Student: The target is a bacterial flavodoxin, a small electron carrier. Its site spans loops and helices, mixing acidic side chains with tyrosines and small residues.

Target sequence: MANVGIFFGSDTGNTEKVAVMIASRLGLEAQDIAGLSHDIFDAYDLLILGTPTANYGEMQPDWDYFVPELEEADLTGKKVALFGLGDQIDYPDSYLDAMGDLADLVMQAGGELIGQWPAEGYQFNDSRAFRDGRFIGLALDEDRQPELTEDRVATWLASLGL

Starting minibinder, 80 residues in three helices: GRGGRGSRRQLREQKREYLENEAPELKERIEEKKERMQELHEKRKNHPENREKTRAEAKRVRRQYAELMDEAYRRVEAAQ

Predicted structure:
């Protein structure tokens, strides 16, 4: 059984709510990234990391504060699955940009991204998290499609073998 | 086009300039919330006996921060 760590940064609480939903389904706990250092990741084989995107691509401030930790981290040999929350209608040209930025940091640290997600059912124009025809992680929208979140999470976790 | 991202990046730069030049009190309030979140990070780490109270306060501060950022962008967009 892989050691799975679940970490999130959240402003309005929606990302935390999803992280807690994921953790509950796995019998685990979700951890707020605030106040942690990258050595917390050492214990896990699979990291599930969640972030919202605000406005025109703003990174959540706790994740932004954590950037130097990720730049120093060595995630070689670890798998990383990302989930992101954003409003695809009000911010269609930067939907989930923060998840894309987090993906870059994870890859720069040597982590292997898993859990790419299809674009079916979304209405966005552009995203830094949309690459080679798929989202680089689970795409969620609690503002426009909150009723789809539970099923999307369940499907995504199944695709990860969890 | 080039995928449309460049024009939206201009809004983030315009927000920064707006806060510096036109709304220093709003900038100050935003920075105050960022500093408060950093303080609560250290408090949460150093005082586990107060973890739930500190977490609840951090949530409130994060919401206030988000509201101020939304306001900053509303003002920039209104000026377009």
């Amino acid at each position: 059984m892989a050691n799975v760590g679940i970490f999130f940064g959240s402003d309005t609480g929606n990302t935390e709510k999803v992280a807690v939903m994921i953790a509950s389904r796995l019998g685990l706990e979700a951890q707020d990234i605030a106040g942690l250092s990258h050595d917390i990741f050492d214990a896990y084989d699979l990291l599930i990391l969640g972030t919202p995107t605000a406005n025109y691509g703003e990174m959540q401030p706790d994740w932004d504060y954590f950037v130097p930790e990720l730049e120093e981290a060595d995630l070689t040999g670890k798998k990383v699955a990302l989930f992101g929350l954003g409003d695809q209608i009000d911010y269609p040209d930067s939907y989930l940009d923060a998840m894309g930025d987090l993906a870059d940091l994870v890859m720069q640290a040597g982590g292997e991204l898993i859990g790419q997600w299809p674009a079916e059912g979304y209405q966005f124009n552009d995203s830094r998290a949309f690459r080679d025809g798929r989202f680089i992680g689970l795409a969620l929208d609690e503002d426009r499609q909150p009723e789809l979140t539970e099923d999307r999470v369940a499907t995504w976790l199944a695709s990860l073998g969890l | 086009g080039r995928g449309g991202r460049g024009s939206r990046r201009q809004l983030r730069e315009q927000k920064r300039e707006y806060l510096e030049n036109e709304a220093p009190e709003l900038k100050e309030r935003i920075e105050e919330k960022k500093e408060r979140m950093q303080e609560l990070h250290e408090k949460r780490k150093n005082h586990p006996e107060n973890r739930e109270k500190t977490r609840a306060e951090a949530k409130r501060v994060r919401r206030q921060y988000a509201e101020l950022m939304d306001e900053a962008y509303r003002r920039v967009e209104a000026a377009q």

Tutor: All structures and outcomes here are predictions, with no measured affinities behind them. Each mutant is compared with the parent sequence, the best design so far.

Student: What does R44K do in the binder's second helix?

Tutor: Predicted affinity is about the same, so the parent sequence stays. Arg44 forms a salt bridge with target Asp32, whereas lysine hydrogen-bonds to the backbone of target Ala34. Binder Arg62 gains a salt bridge to target Asp11, perhaps compensating.

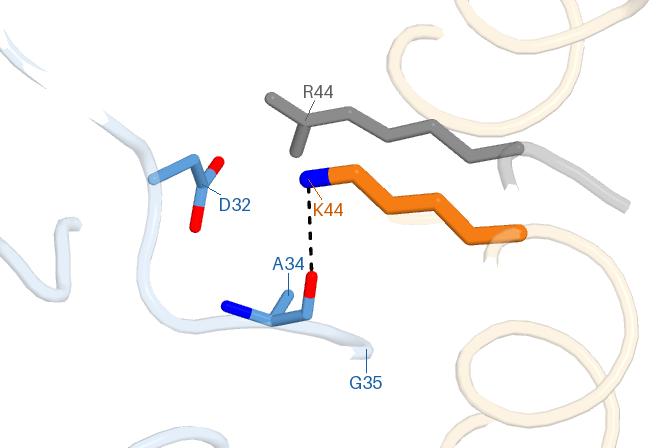
R44K beside target Asp32, Ala34 and Gly35, with the old side chain gray, the new one orange and target residues blue. Dashes in these pictures mark polar contacts in a single prediction; some don't hold up in repeat predictions, and the text doesn't count them.

Student: And R44L?

Tutor: This mutant is predicted to bind far more tightly and becomes the parent sequence. Leucine gives up the salt bridge to target Asp32 and rests against target Ala34. Alanine's methyl group probably suits a nonpolar neighbor better than a long, charged one.

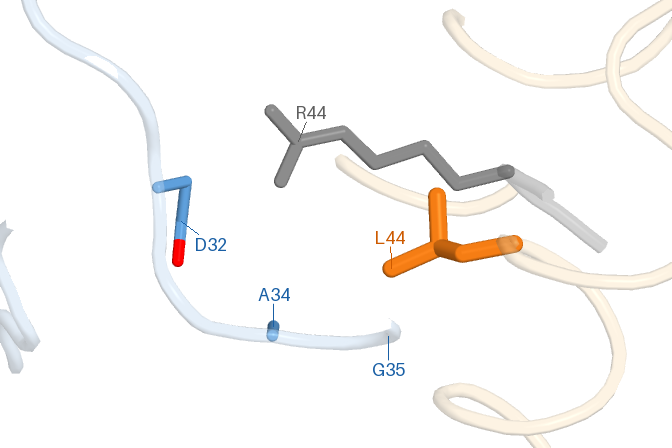
R44L with target Asp32, Ala34 and Gly35.

Student: What about Y73R, in the third helix?

Tutor: It ranks far worse and is dropped. Tyr73 lies against target Asn55, Tyr56 and Glu58, hydrogen-bonding to the last. Arginine still touches target Tyr56 and bonds to Tyr91, but leaves Asn55 and Glu58. New hydrogen bonds elsewhere apparently cannot replace the ring's fit.

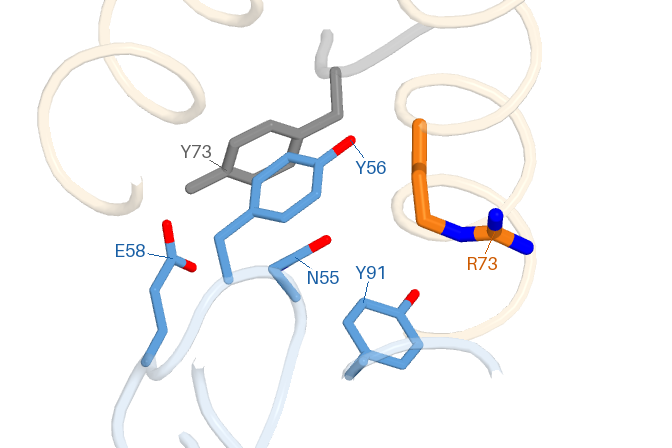
Y73R with target Asn55, Tyr56, Glu58 and Tyr91.

Student: How does R8Y fare in the first helix?

Tutor: It comes out behind in the prediction, so Arg8 stays. Arginine only grazes target Tyr56 and Asp93 in the parent sequence, while tyrosine presses against both, plus Tyr91 and Ser94. However, the binder shifts, bringing its Arg5 near target Arg128 and breaking its Arg12 hydrogen bond to the backbone of target Gly57. That may outweigh the added packing.

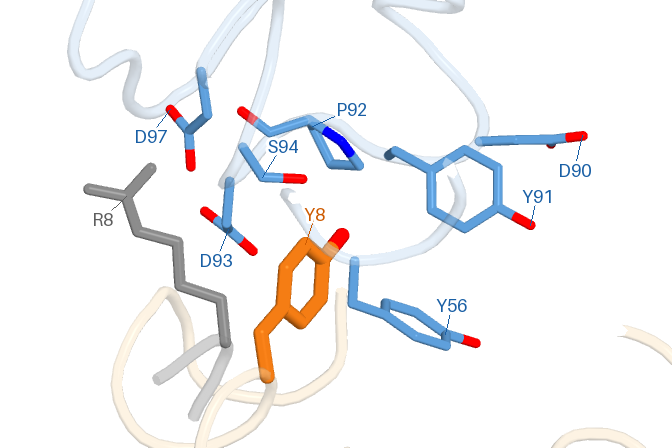
R8Y with target Tyr56, Tyr91, Asp93 and Ser94.

Student: And H41K, in the second helix?

Tutor: Predicted affinity is far lower, and histidine is kept. His41 nestles among target Ala34, Asp62 and Tyr65, hydrogen-bonding to Asp62. The mutant cannot be placed reliably on the target, so its contacts offer no explanation, though a flexible lysine may substitute poorly for a compact ring.

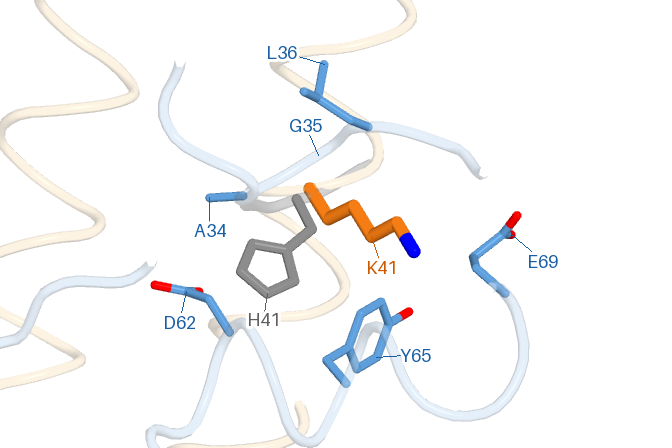
H41K with target Ala34, Asp62 and Tyr65.

Student: What happens with K15M, in the first helix?

Tutor: It is expected to reduce affinity sharply, so Lys15 remains. Methionine cannot reproduce lysine's salt bridge to target Glu58. The lost charge is a plausible cause, but this mutant's modelled position is too uncertain to tell.

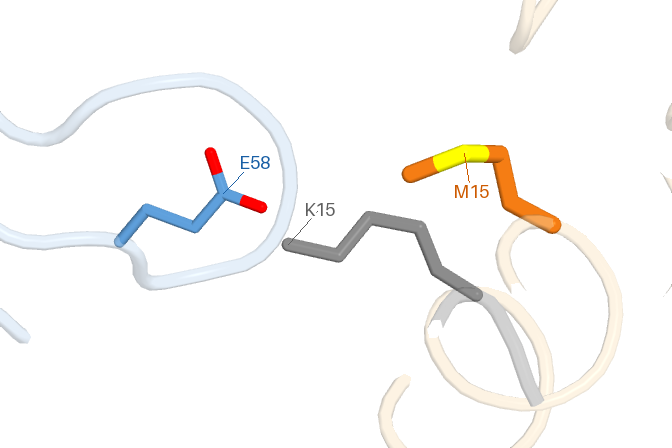
K15M with target Glu58.

Student: And L11M, a helical turn away?

Tutor: It ranks better and is carried forward. Both side chains lean on target Tyr56, but flexible methionine may fit the ring more comfortably. Binder Arg8 also gains contact with target Asp97, and binder Arg12 moves its hydrogen bond from the backbone of target Gly57 to that of Tyr56.

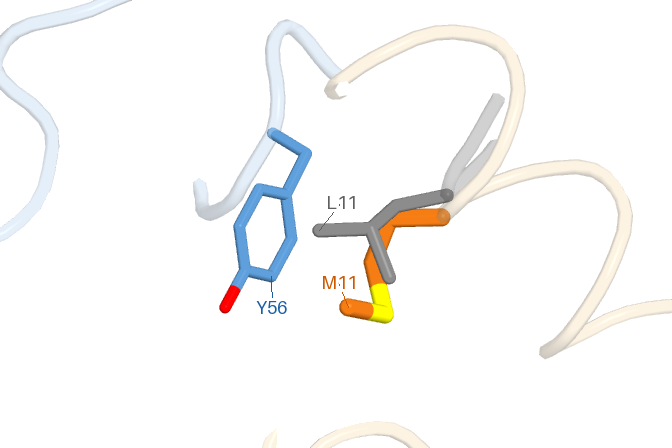
L11M with target Tyr56.

Student: What does G4R do in the binder's opening loop?

Tutor: The ranking hardly moves, so Gly4 stays. Glycine only brushes target Asp93 and Asp126, while arginine lies against target Asp93 and Asn125. Contacts from a presumably mobile loop may be worth little.

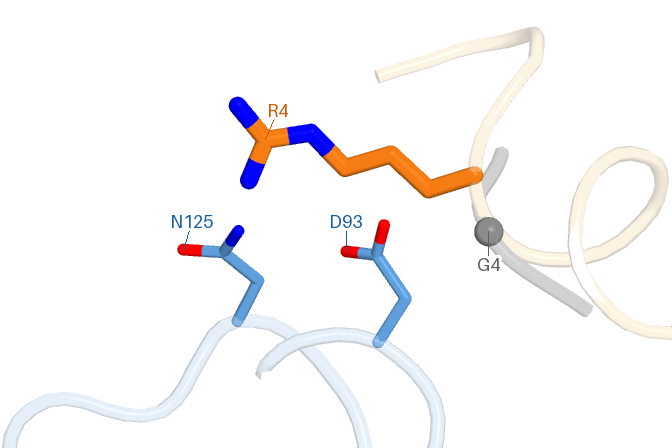
G4R with target Asp93 and Asn125.

Student: Back in the second helix, what about H41L?

Tutor: It is predicted to bind more weakly and is set aside. Leucine still touches target Ala34 and Tyr65, but loses histidine's packing and hydrogen bond with Asp62. Binder Leu44 also loses contact with target Gly35. A purely nonpolar side chain seems less suited to this partly acidic spot.

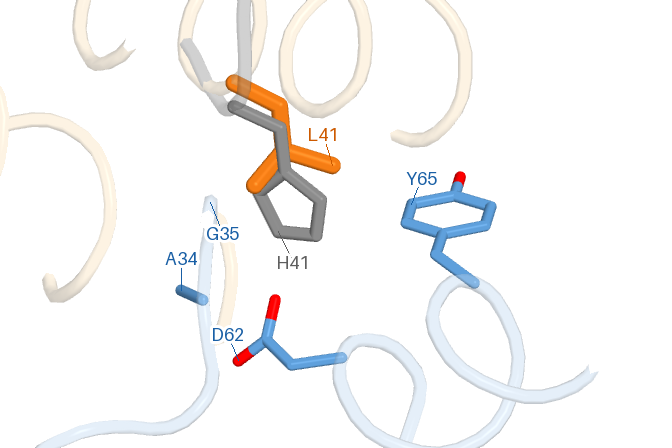
H41L with target Ala34, Gly35, Asp62 and Tyr65.

Student: And L44V?

Tutor: It comes out level in the prediction, and Leu44 remains. Leucine now covers target Ala34 and Gly35, while the shorter valine reaches only Gly35. Nonpolar character appears to matter more here than exact size.

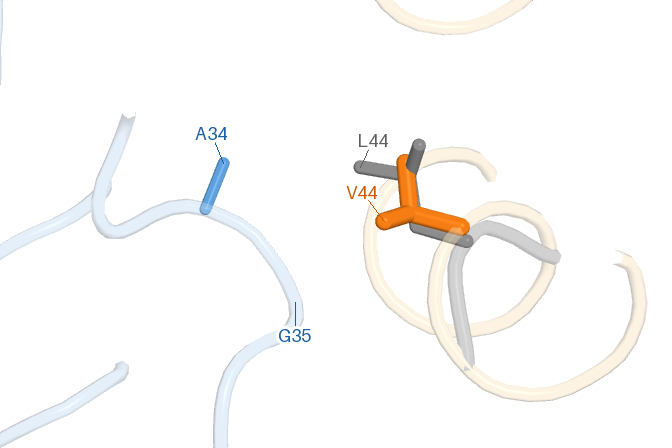
L44V with target Ala34 and Gly35.

Student: How does M69H do in the third helix?

Tutor: It ranks worse, so Met69 stays. Methionine lies along target Glu58, whereas histidine merely skims target Asn55, and binder Glu77 loses its packing against target Tyr56. Methionine's reach may help seat the helix on this loop.

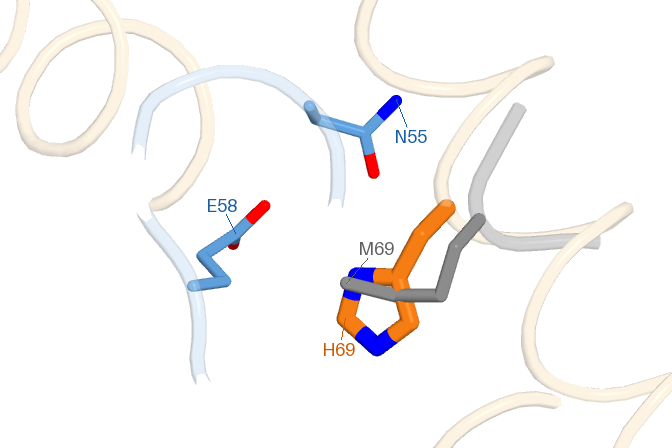
M69H with target Asn55 and Glu58.

Student: What about G4K, in the opening loop?

Tutor: Predicted affinity is essentially unchanged, and glycine is retained. Of glycine's faint contacts with target Asp93 and Asp126, lysine keeps only the latter. As with arginine, positive charge here brings no evident benefit.

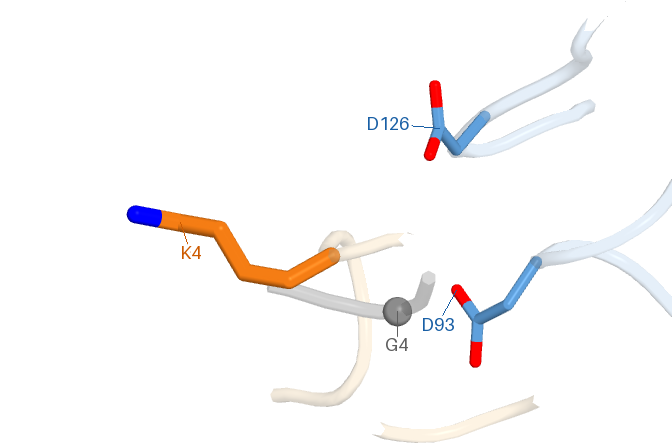
G4K with target Asp93 and Asp126.

Student: And R55L, in the third helix?

Tutor: It comes out far ahead in the prediction and becomes the parent sequence. Leucine keeps arginine's packing against target Asp32, without the salt bridge. Binder Arg51 now hydrogen-bonds to the backbone of target Asp32 and Ala34, and binder Gln38 gains a backbone hydrogen bond with target Tyr65.

There are losses too: binder Lys15 gives up its salt bridge to target Glu58, and binder His41 its contact with target Ala34 and bond to Asp62. The smaller side chain may let the interface settle into a better overall arrangement.

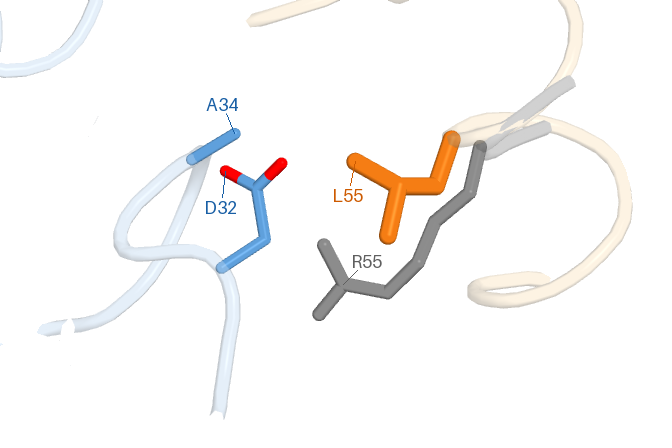
R55L with target Asp32 and Ala34.

Student: Further along that helix, what does R63K do?

Tutor: It ranks about the same, so Arg63 stays. Arginine hydrogen-bonds to the backbone of target Thr12, while lysine scarcely reaches target Asp11. That bond seems dispensable when the positive charge is preserved.

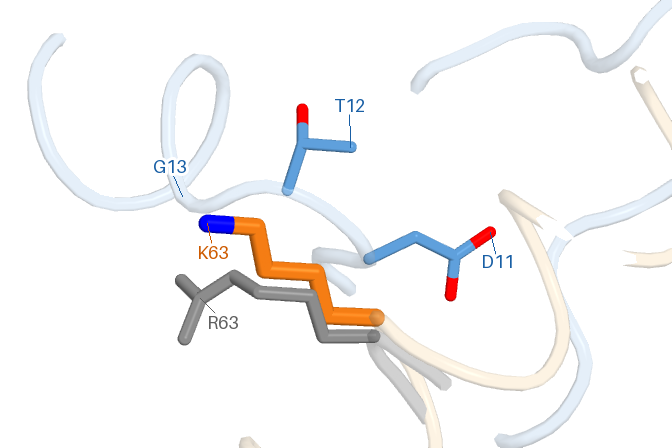
R63K with target Asp11, Thr12 and Gly13.

Student: And R63E?

Tutor: This mutation is expected to reduce affinity and is not kept. Glutamate also loses the backbone bond, only brushing target Asp11 and Thr12. Since lysine is tolerated, the likely problem is negative charge near target Asp11.

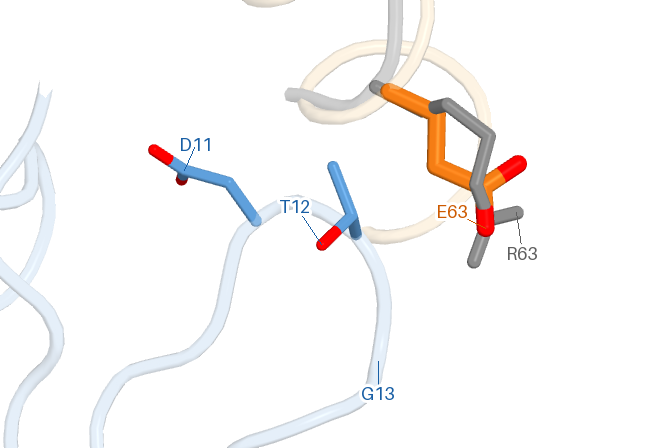
R63E with target Asp11, Thr12 and Gly13.

Student: What about R62Q, next door?

Tutor: Predicted affinity is lower, so arginine remains. Binder Arg62 forms salt bridges with target Asp32 and Asp62 and hydrogen-bonds to the backbone of Ser10. Glutamine bonds to target Asp11 and Asp62, but a neutral amide probably serves this acidic cluster less well. Binder Lys59 also switches from target Glu16 to Asp32.

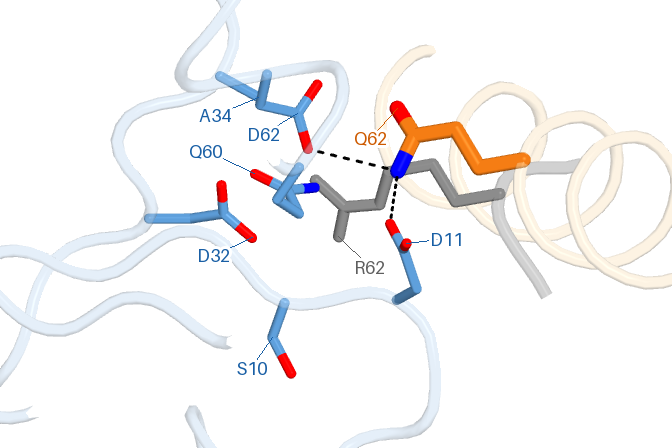
R62Q with target Ser10, Asp11, Asp32 and Asp62.

Student: How does H41Y fare in the second helix?

Tutor: It comes out behind in the prediction, leaving His41 in place. Histidine now rests on target Tyr65 alone. Tyrosine adds packing against target Asp62 and hydrogen bonds to Asp62 and the Pro61 backbone, but binder Gln38 loses its bond with target Tyr65. The contacts don't clearly explain the result, though the larger ring may disturb its neighbors.

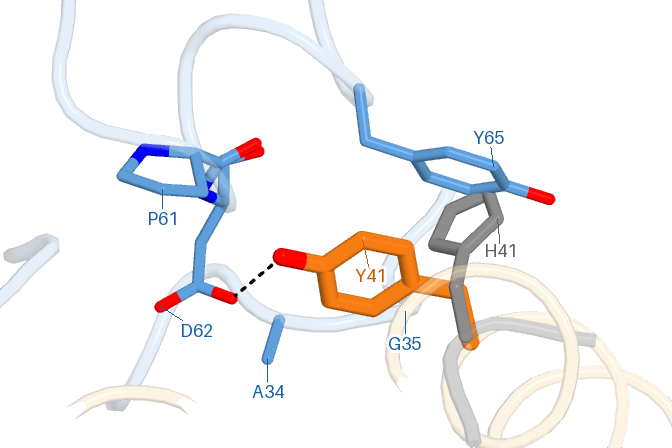
H41Y with target Pro61, Asp62 and Tyr65.

Student: And Q38L, in the same helix?

Tutor: There is no real change in predicted affinity, so Gln38 stays. Leucine preserves the backbone hydrogen bond with target Tyr65 and adds packing against that residue, apparently to little effect.

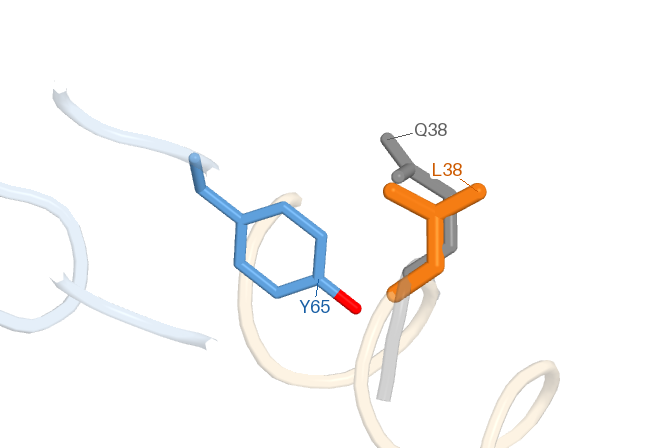
Q38L with target Tyr65.

Student: Which design ranks best overall?

Tutor: The one carrying L11M, R44L and R55L. It is predicted to bind far more tightly than the start, with a confidently modelled interface.

Its sequence: GRGGRGSRRQMREQKREYLENEAPELKERIEEKKERMQELHEKLKNHPENREKTLAEAKRVRRQYAELMDEAYRRVEAAQ

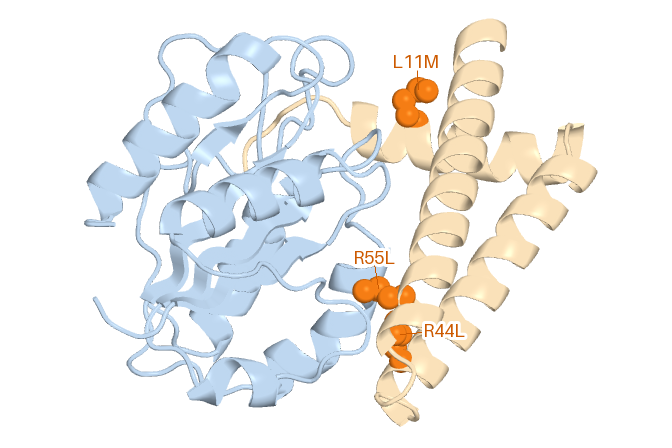
The whole final complex, with the target pale blue, the binder pale orange and the side chains from L11M, R44L and R55L as orange spheres.

Student: So what does this target want from a binder?

Tutor: Despite the site's acidity, the predictions favor nonpolar side chains facing target Asp32, Ala34 and Gly35: leucine or valine at binder position 44, and leucine at 55. Around target Tyr56 and Glu58, they favor binder Met11, Met69 and Tyr73. Beside target Tyr65, binder His41 is preferred over lysine, leucine and tyrosine.

Positive charge is favored at binder Arg8, Lys15 and Arg62, and at position 63, where arginine or lysine serves. Positions 4 and 38 seem indifferent to the mutations tried. The predictions argue against acid at binder position 63, arginine at 73, and tyrosine at 8 or 41, where added contacts still come with lower expected affinity.